Client: The target is a Lactobacillus protein from a MazF family toxin-antitoxin system. What is its binding site like?

Target sequence: MKINDVYTAYVAWNNGGKNRPILILKEDADNVYFYRITTKYKNKSRAMKAIRYPIVDWQKVGLNRKSYVVIDRPYQVKISLAEFNYVGRLTVNDIEGLKNFITNYQNRQKSKSKQ

Starting minibinder, 79 residues: DSFSSIDPDLRRKLLALLDEAERSSDPDKAIRAIAKLYVKELGGDNTAEAKLKAIGFPESIITRFEKFVLAAIDDLDDD

In silico complex, binder last:
């Protein structure tokens, strides 16, 4: 798995399972590190909308709905516990857009912590 | 702060949930709560598992709560 790849990750348990799209950041021997991808935006607070990057070319990537990369922090899942299925790769437009979105968010957080 | 160990408040919460998970006739509630704290407080930390082992988490508990990490992440989306 490479940076900027989009996969679905699936983990089953005894009476259910969870399947979700993720944006790959890196992989080590034990874990995949990622930003979560969500379709939830409309009903979110201003603060939660501020961390949701709207993917422009979500159809080209292979997502079924308008989707958002949530940039609050990276998360990890153990490779051995999840099934990973390739969806696609962010377009150059979205790689640059996401980078700019993260930079702008970080600048706003610095302004708040400096009084 | 150059911090190699788990925050004392987080450690206390994690150890209380570990105790509940090991004693309870229905440990899944405690196990899911551990997964939520893991995701919320130790997400993205590639030393997180080592830190949990260092404060006394058995491998069996770590393996068990790791199955619920994606569910715990979905709970973040419900905010």
């Amino acid at each position: 798995m490479k940076i900027n790849d989009v996969y679905t990750a699936y983990v089953a348990w005894n009476n259910g399972g969870k399947n979700r799209p993720i944006l790959i950041l890196k992989e080590d021997a034990d874990n995949v590190y990622f930003y979560r991808i969500t379709t939830k935006y409309k009903n979110k607070s201003r603060a939660m909308k501020a961390i949701r990057y709207p993917i422009v070319d979500w159809q080209k990537v292979g997502l079924n709905r308008k989707s958002y990369v949530v940039i609050d922090r990276p998360y990890q899942v153990k490779i051995s516990l999840a099934e990973f299925n390739y969806v696609g790769r962010l377009t150059v437009n979205d790689i640059e857009g996401l980078k700019n979105f993260i930079t702008n968010y970080q600048n706003r957080q610095k302004s708040k912590s400096k009084q | 702060d150059s911090f190699s160990s788990i925050d004392p408040d987080l450690r206390r919460k994690l150890l209380a949930l570990l105790d509940e998970a090991e004693r309870s006739s229905d440990p899944d509630k405690a196990i899911r709560a551990i997964a939520k704290l893991y995701v919320k407080e130790l997400g993205g930390d590639n030393t997180a598992e080592a830190k949990l082992k260092a404060i006394g988490f058995p491998e069996s508990i770590i393996t068990r709560f790791e199955k619920f990490v994606l569910a715990a992440i979905d709970d973040l989306d419900d905010d």

Consultant: The site lies mostly on strands and mixes basic, aromatic and aliphatic side chains. The binder meets it mainly through helix 4. All structures and outcomes here are computed, not measured in an assay.

Client: What happens with binder Asp74 to Glu, in helix 4?

Consultant: It is predicted to weaken binding. Asp74 forms salt bridges with target Lys18 and Arg20. Glutamate keeps the charge on a longer side chain, but this candidate cannot be placed reliably, so contacts offer no explanation.

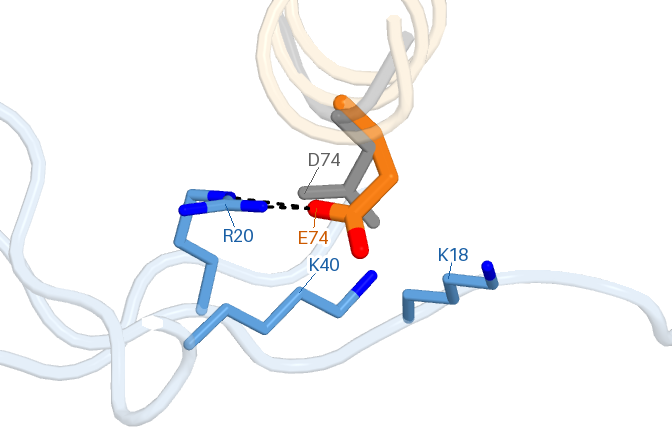
Binder Asp74 to Glu near target Lys18, Arg20 and Lys40, with the old side chain gray, the new one orange and target residues blue. The close-ups each come from a single predicted structure, whose polar contacts are dashed; only those that persist from model to model count as bonds in the text.

Client: And Asp74 to Leu?

Consultant: Predicted binding is improved, making this the incumbent. Leucine gives up the salt bridges and rests against target Arg20. The pose shifts: binder Arg32 meets target Trp13, while binder Val39 leaves target Tyr75. Nonpolar packing may suit this spot better than charge pairing.

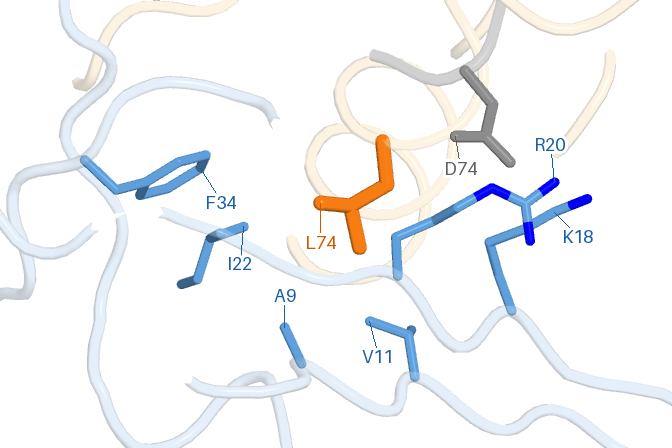
Binder Asp74 to Leu among target Ala9, Val11, Lys18, Arg20, Ile22 and Phe34.

Client: What about Val69 to Arg with Leu70 to Ile, both in helix 4?

Consultant: Computed binding goes up, and both carry forward. Val69 has no lasting contact, whereas Arg69 hydrogen-bonds to the backbone of target Gln76. Ile70 keeps leucine's contacts with target Val11, Val77 and Leu81, though not Phe34. Binder Glu66 loses its salt bridge to target Lys78. The new hydrogen bond may help, but neither substitution is tried alone.

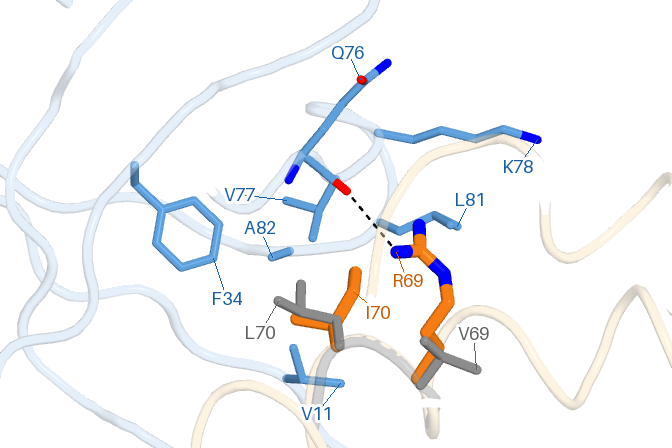
Binder Val69 to Arg and Leu70 to Ile near target Val11, Phe34, Gln76, Val77 and Leu81.

Client: And Glu66 to Ala with Asp75 to Ala, in the same helix?

Consultant: The predicted effect is positive, giving a new incumbent. Ala66 only grazes target Leu81, which Glu66 lies against. Ala75 still touches target Lys18 but lacks aspartate's salt bridges to Lys18 and Arg20. These losses do not explain the gain.

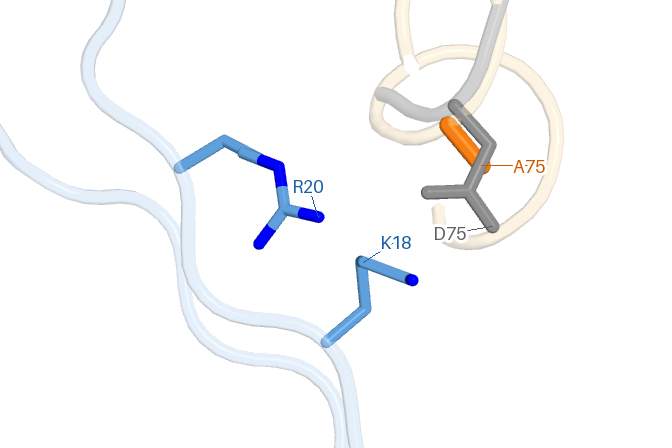
Binder Asp75 to Ala beside target Lys18 and Arg20.

Client: What does Arg32 to Met do in helix 2?

Consultant: Predicted binding is essentially unchanged, so Arg32 stays. Arginine lies against target Trp13, which methionine hardly reaches. Binder Lys67 picks up contact with that ring, perhaps compensating.

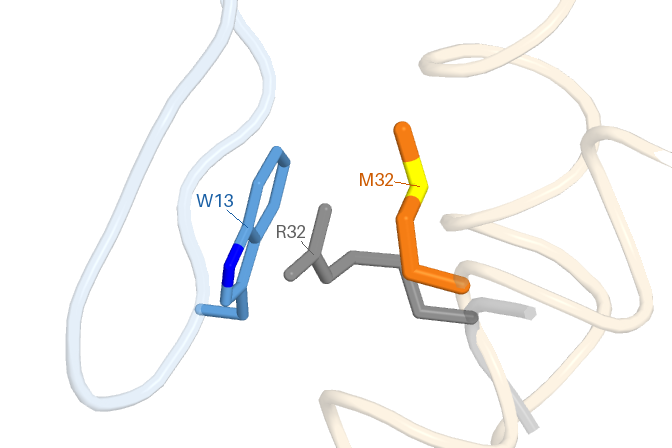
Binder Arg32 to Met beside target Trp13.

Client: How about Leu76 to His in helix 4, with Asp77 to Asn in the following loop?

Consultant: Computed binding goes down, and neither is kept. His76 still touches target Arg36 and adds a backbone hydrogen bond. Asn77 trades salt bridges with target Arg36 and Arg52 for backbone hydrogen bonds to Lys44 and Arg52 and contact with Met48. Losing the negative charge beside those arginines is a plausible cost.

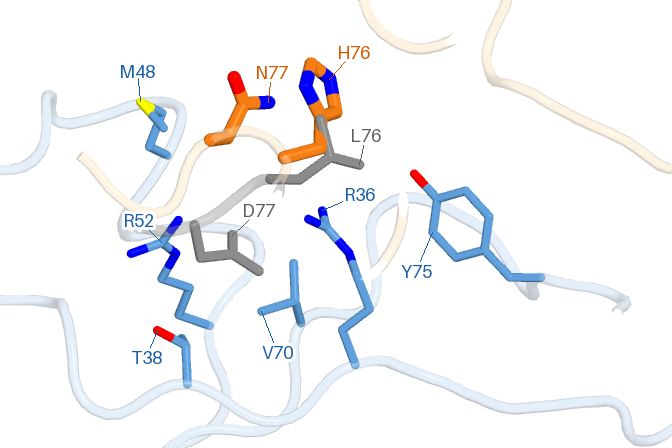
Binder Leu76 to His and Asp77 to Asn near target Arg36, Thr38, Met48 and Arg52.

Client: And Thr63 to Lys, in helix 4?

Consultant: The predicted effect is about neutral, and the incumbent stands. Neither side chain makes lasting contact with the target.

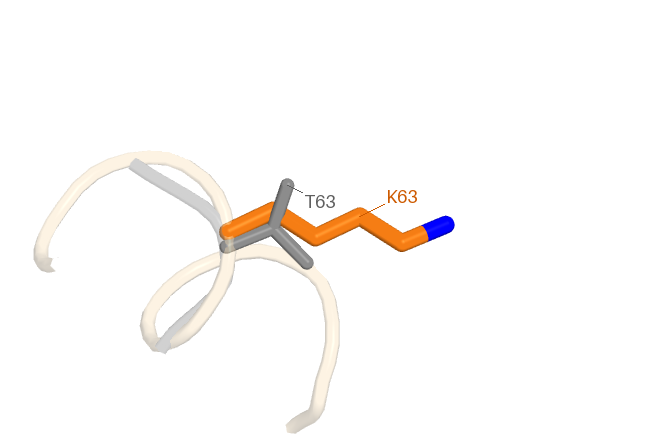
Binder Thr63 to Lys, with no target residue close enough to draw.

Client: What about binder Lys40 to Arg, in helix 2?

Consultant: Computed binding stays about level, so Lys40 remains. Both residues are positive, and neither engages the target consistently.

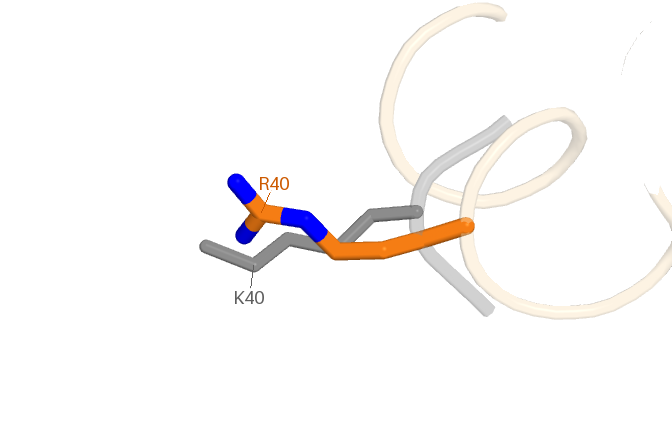
Binder Lys40 to Arg, with no target residue near enough to show.

Client: Suppose the candidate has Ile73 to Tyr in helix 4 and Asp77 to Tyr in the loop?

Consultant: Predicted binding is greatly reduced, and the incumbent stays. Ile73 nestles against target Phe34, Arg36 and Tyr75, while Asp77 pairs with target Arg36 and Arg52. No dependable arrangement emerges with the tyrosines, so crowding and lost charge are only possible explanations.

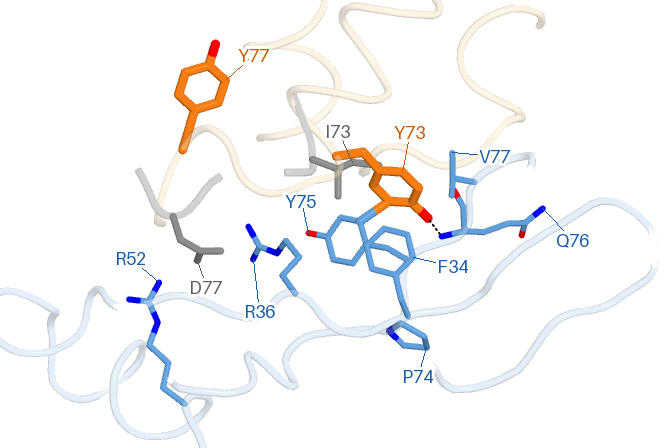
Binder Ile73 to Tyr and Asp77 to Tyr near target Phe34, Arg36, Arg52 and Tyr75.

Client: And Ser4 to Lys, in the binder's opening loop?

Consultant: Predicted binding hardly changes, and Ser4 stays. Neither residue holds a contact with the target, so the added charge probably has little to act on.

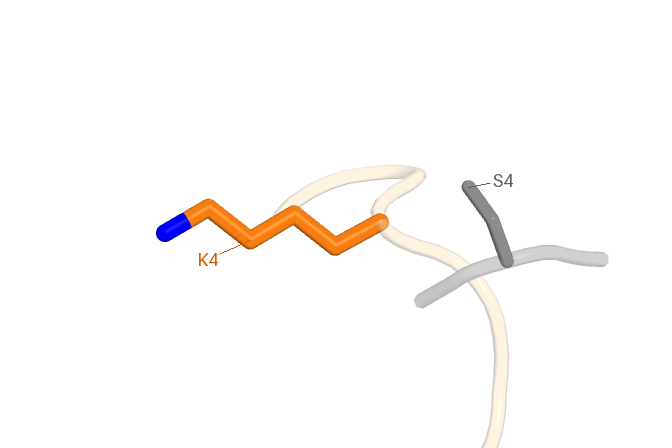
Binder Ser4 to Lys, with the old binder overlaid on the new pose and no target residue close enough to draw.

Client: What about Ile73 to Arg with Leu76 to Ala, in helix 4?

Consultant: The pair is predicted to weaken binding sharply and is dropped. Ile73 and Leu76 both lean on target Arg36. The candidate has no trustworthy placement, but arginine could repel that residue, and alanine offers it less packing surface.

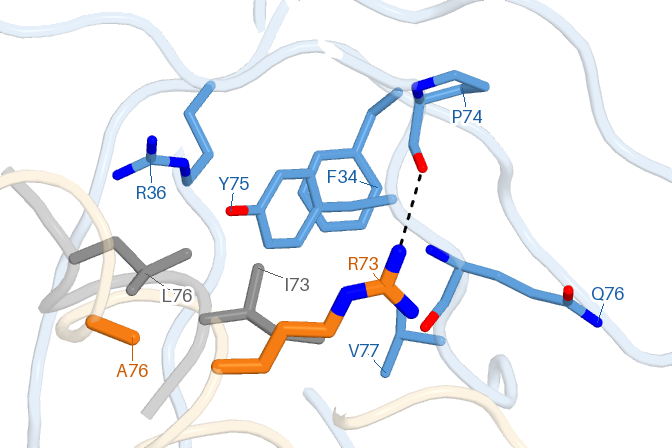
Binder Ile73 to Arg and Leu76 to Ala near target Phe34, Arg36 and Tyr75.

Client: And Ile70 to Leu with Ala75 to Asp, restoring those starting residues?

Consultant: The predicted effect is negative, so Ile70 and Ala75 remain. Leucine touches target Val11, Val77 and Leu81 just as isoleucine does, and Asp75 adds a salt bridge to target Lys18. Binder Leu74 loses target Ala9, hinting at a poorer fit, though neither substitution can be singled out.

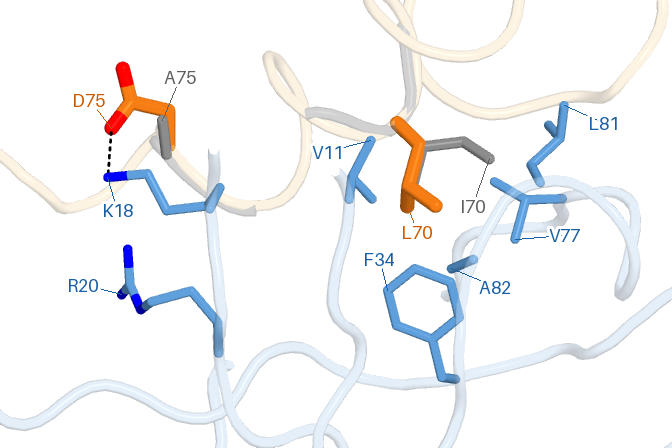
Binder Ile70 to Leu and Ala75 to Asp near target Val11, Lys18, Arg20, Val77 and Leu81.

Client: What does Leu76 to Trp do alone?

Consultant: Predicted binding is reduced, and leucine stays. Both side chains contact target Arg36. Despite some new contacts nearby, binder Asp77 loses its salt bridge to Arg36, and binder Leu74 leaves target Lys18. The bulky ring may displace its neighbors.

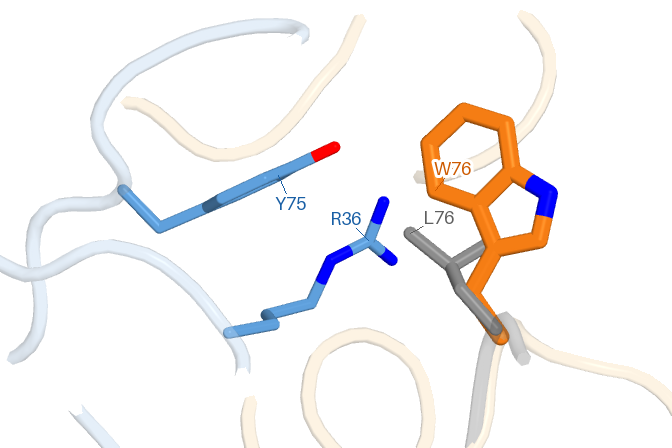
Binder Leu76 to Trp beside target Arg36 and Tyr75.

Client: How about Asn46 to Phe, in the loop after helix 2?

Consultant: Computed binding is about the same, so Asn46 remains. Asparagine hydrogen-bonds to target Gln76, while phenylalanine spreads across target Asn31, Gln76, Val77 and Lys78. The broader packing may simply offset the lost bond.

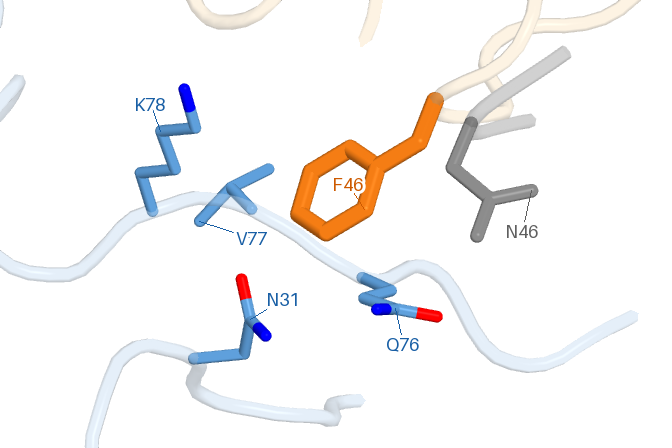
Binder Asn46 to Phe near target Asn31, Gln76, Val77 and Lys78.

Client: And Arg32 to Tyr together with Ile73 to Leu?

Consultant: That is predicted to weaken binding, and neither carries forward. Tyr32 keeps the contact with target Trp13. Leu73 retains target Tyr75 but loses Phe34 and Arg36, and binder Arg69 loses its hydrogen bond to target Gln76. Isoleucine's branching may fit this patch better.

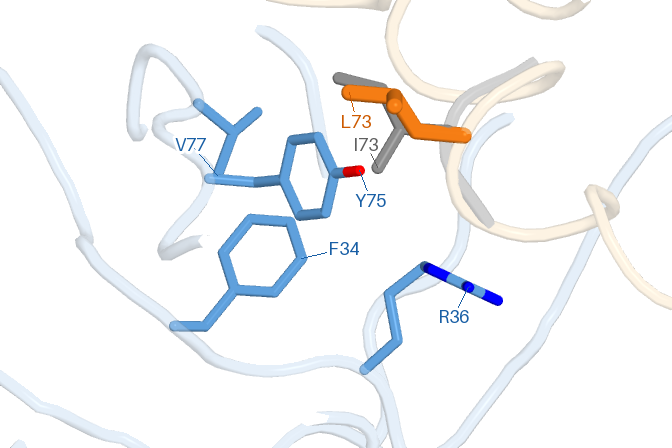
Binder Ile73 to Leu near target Phe34, Arg36, Tyr75 and Val77.

Client: What about Phe68 to Leu with Leu74 to Lys, in helix 4?

Consultant: Computed binding goes down steeply, leaving the incumbent in place. Phe68 rests on target Trp13, and Leu74 on target Ala9, Lys18 and Arg20. The candidate's pose is uncertain; lost aromatic packing or repulsion between positive charges could each contribute.

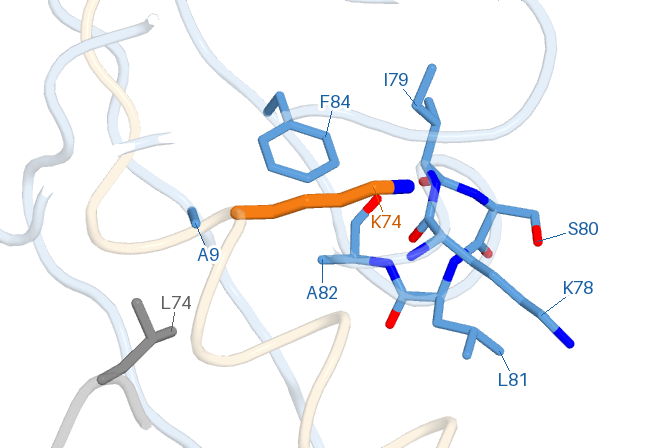
Binder Leu74 to Lys, overlaid on the earlier design's pose, with target residues including Ala9, Lys78, Leu81 and Phe84.

Client: And the loop substitutions Asn46 to Asp and Asp77 to His?

Consultant: The predicted effect is strongly negative, and neither is kept. Asp46 preserves the hydrogen bond to target Gln76 but not the packing, and binder Arg69 loses its bond there. His77 touches target Met48 and makes a backbone hydrogen bond to Lys44, probably poor compensation for the lost salt bridges to Arg36 and Arg52.

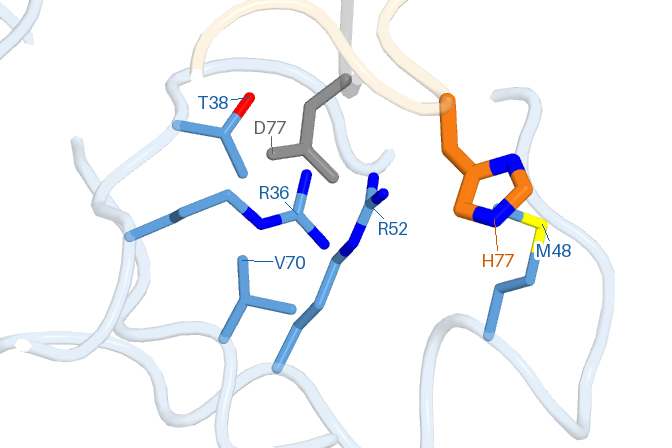
Binder Asp77 to His near target Arg36, Thr38, Met48 and Arg52.

Client: What happens with Arg69 to Tyr and Leu74 to Ile, in helix 4?

Consultant: Predicted binding is reduced, so the incumbent holds. Tyr69 finds no stable partner to replace arginine's bond to target Gln76. Ile74 keeps target Ala9, Lys18 and Arg20 and adds Phe34, but binder Arg32 comes near the like-charged target Lys18. The missing bond or that repulsion may outweigh the added packing.

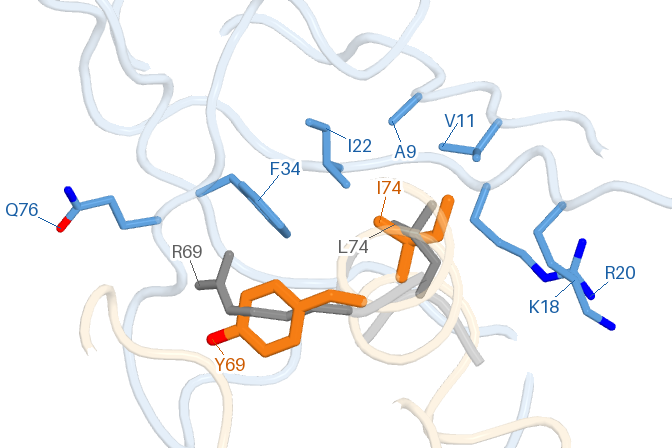
Binder Arg69 to Tyr and Leu74 to Ile near target Ala9, Lys18, Arg20, Phe34 and Gln76.

Client: And Ala75 to Asp with Asp77 to Tyr?

Consultant: Together they are predicted to weaken binding greatly, and both are dropped. Unlike alanine, Asp75 misses target Lys18 and only brushes Arg36. Tyr77 holds no contact in place of aspartate's salt bridges, and binder Leu74 and Asp78 also lose target Lys18. An acid at 75 apparently cannot stand in for one at 77.

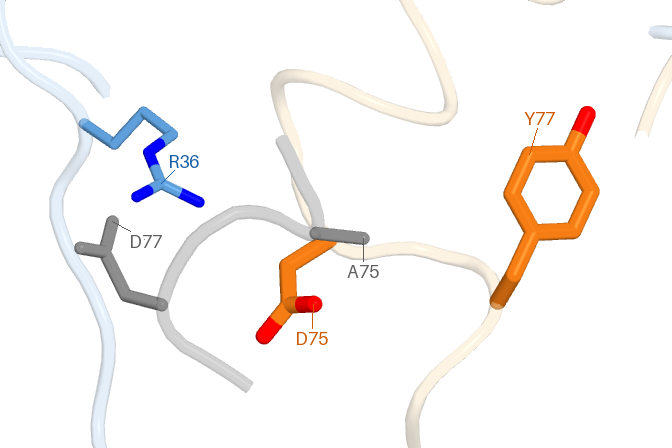
Binder Ala75 to Asp and Asp77 to Tyr near target Arg36, with the old binder overlaid on the new pose.

Client: Which design is best overall?

Consultant: The one combining Glu66 to Ala, Val69 to Arg, Leu70 to Ile, Asp74 to Leu and Asp75 to Ala. Its predicted binding is greatly improved over the start, and its interface is modelled with confidence.

Final sequence: DSFSSIDPDLRRKLLALLDEAERSSDPDKAIRAIAKLYVKELGGDNTAEAKLKAIGFPESIITRFAKFRIAAILALDDD

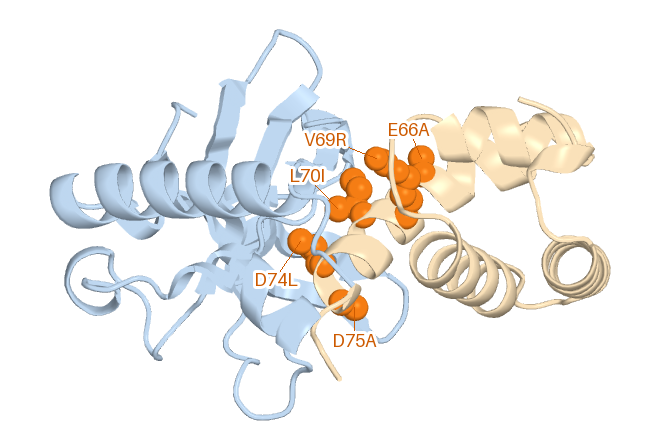
The whole final complex, with the target pale blue, the binder pale orange and side chains that differ from the start as orange spheres.

Client: So what does this target want from a binder?

Consultant: The predictions favor a nonpolar helix face followed by an acidic tail. Binder Ile70 covers target Val11, Val77 and Leu81; binder Ile73 meets target Phe34, Arg36 and Tyr75; and binder Phe68 meets target Trp13. Binder Leu74, against target Ala9, Lys18 and Arg20, is the only gain traced to a single substitution. Around these, the favored binder has a small Ala75, a medium-sized Leu76, Arg69 reaching the backbone of target Gln76, and Asp77 pairing with target Arg36 and Arg52.

They disfavor charge at binder position 74, tryptophan at 76, and replacing Ile73 or Asp77, although much of that evidence comes from paired substitutions. Changes away from the interface do little. Basic as this site is, the predictions favor keeping the acids on the tail and meeting the strands with close nonpolar packing.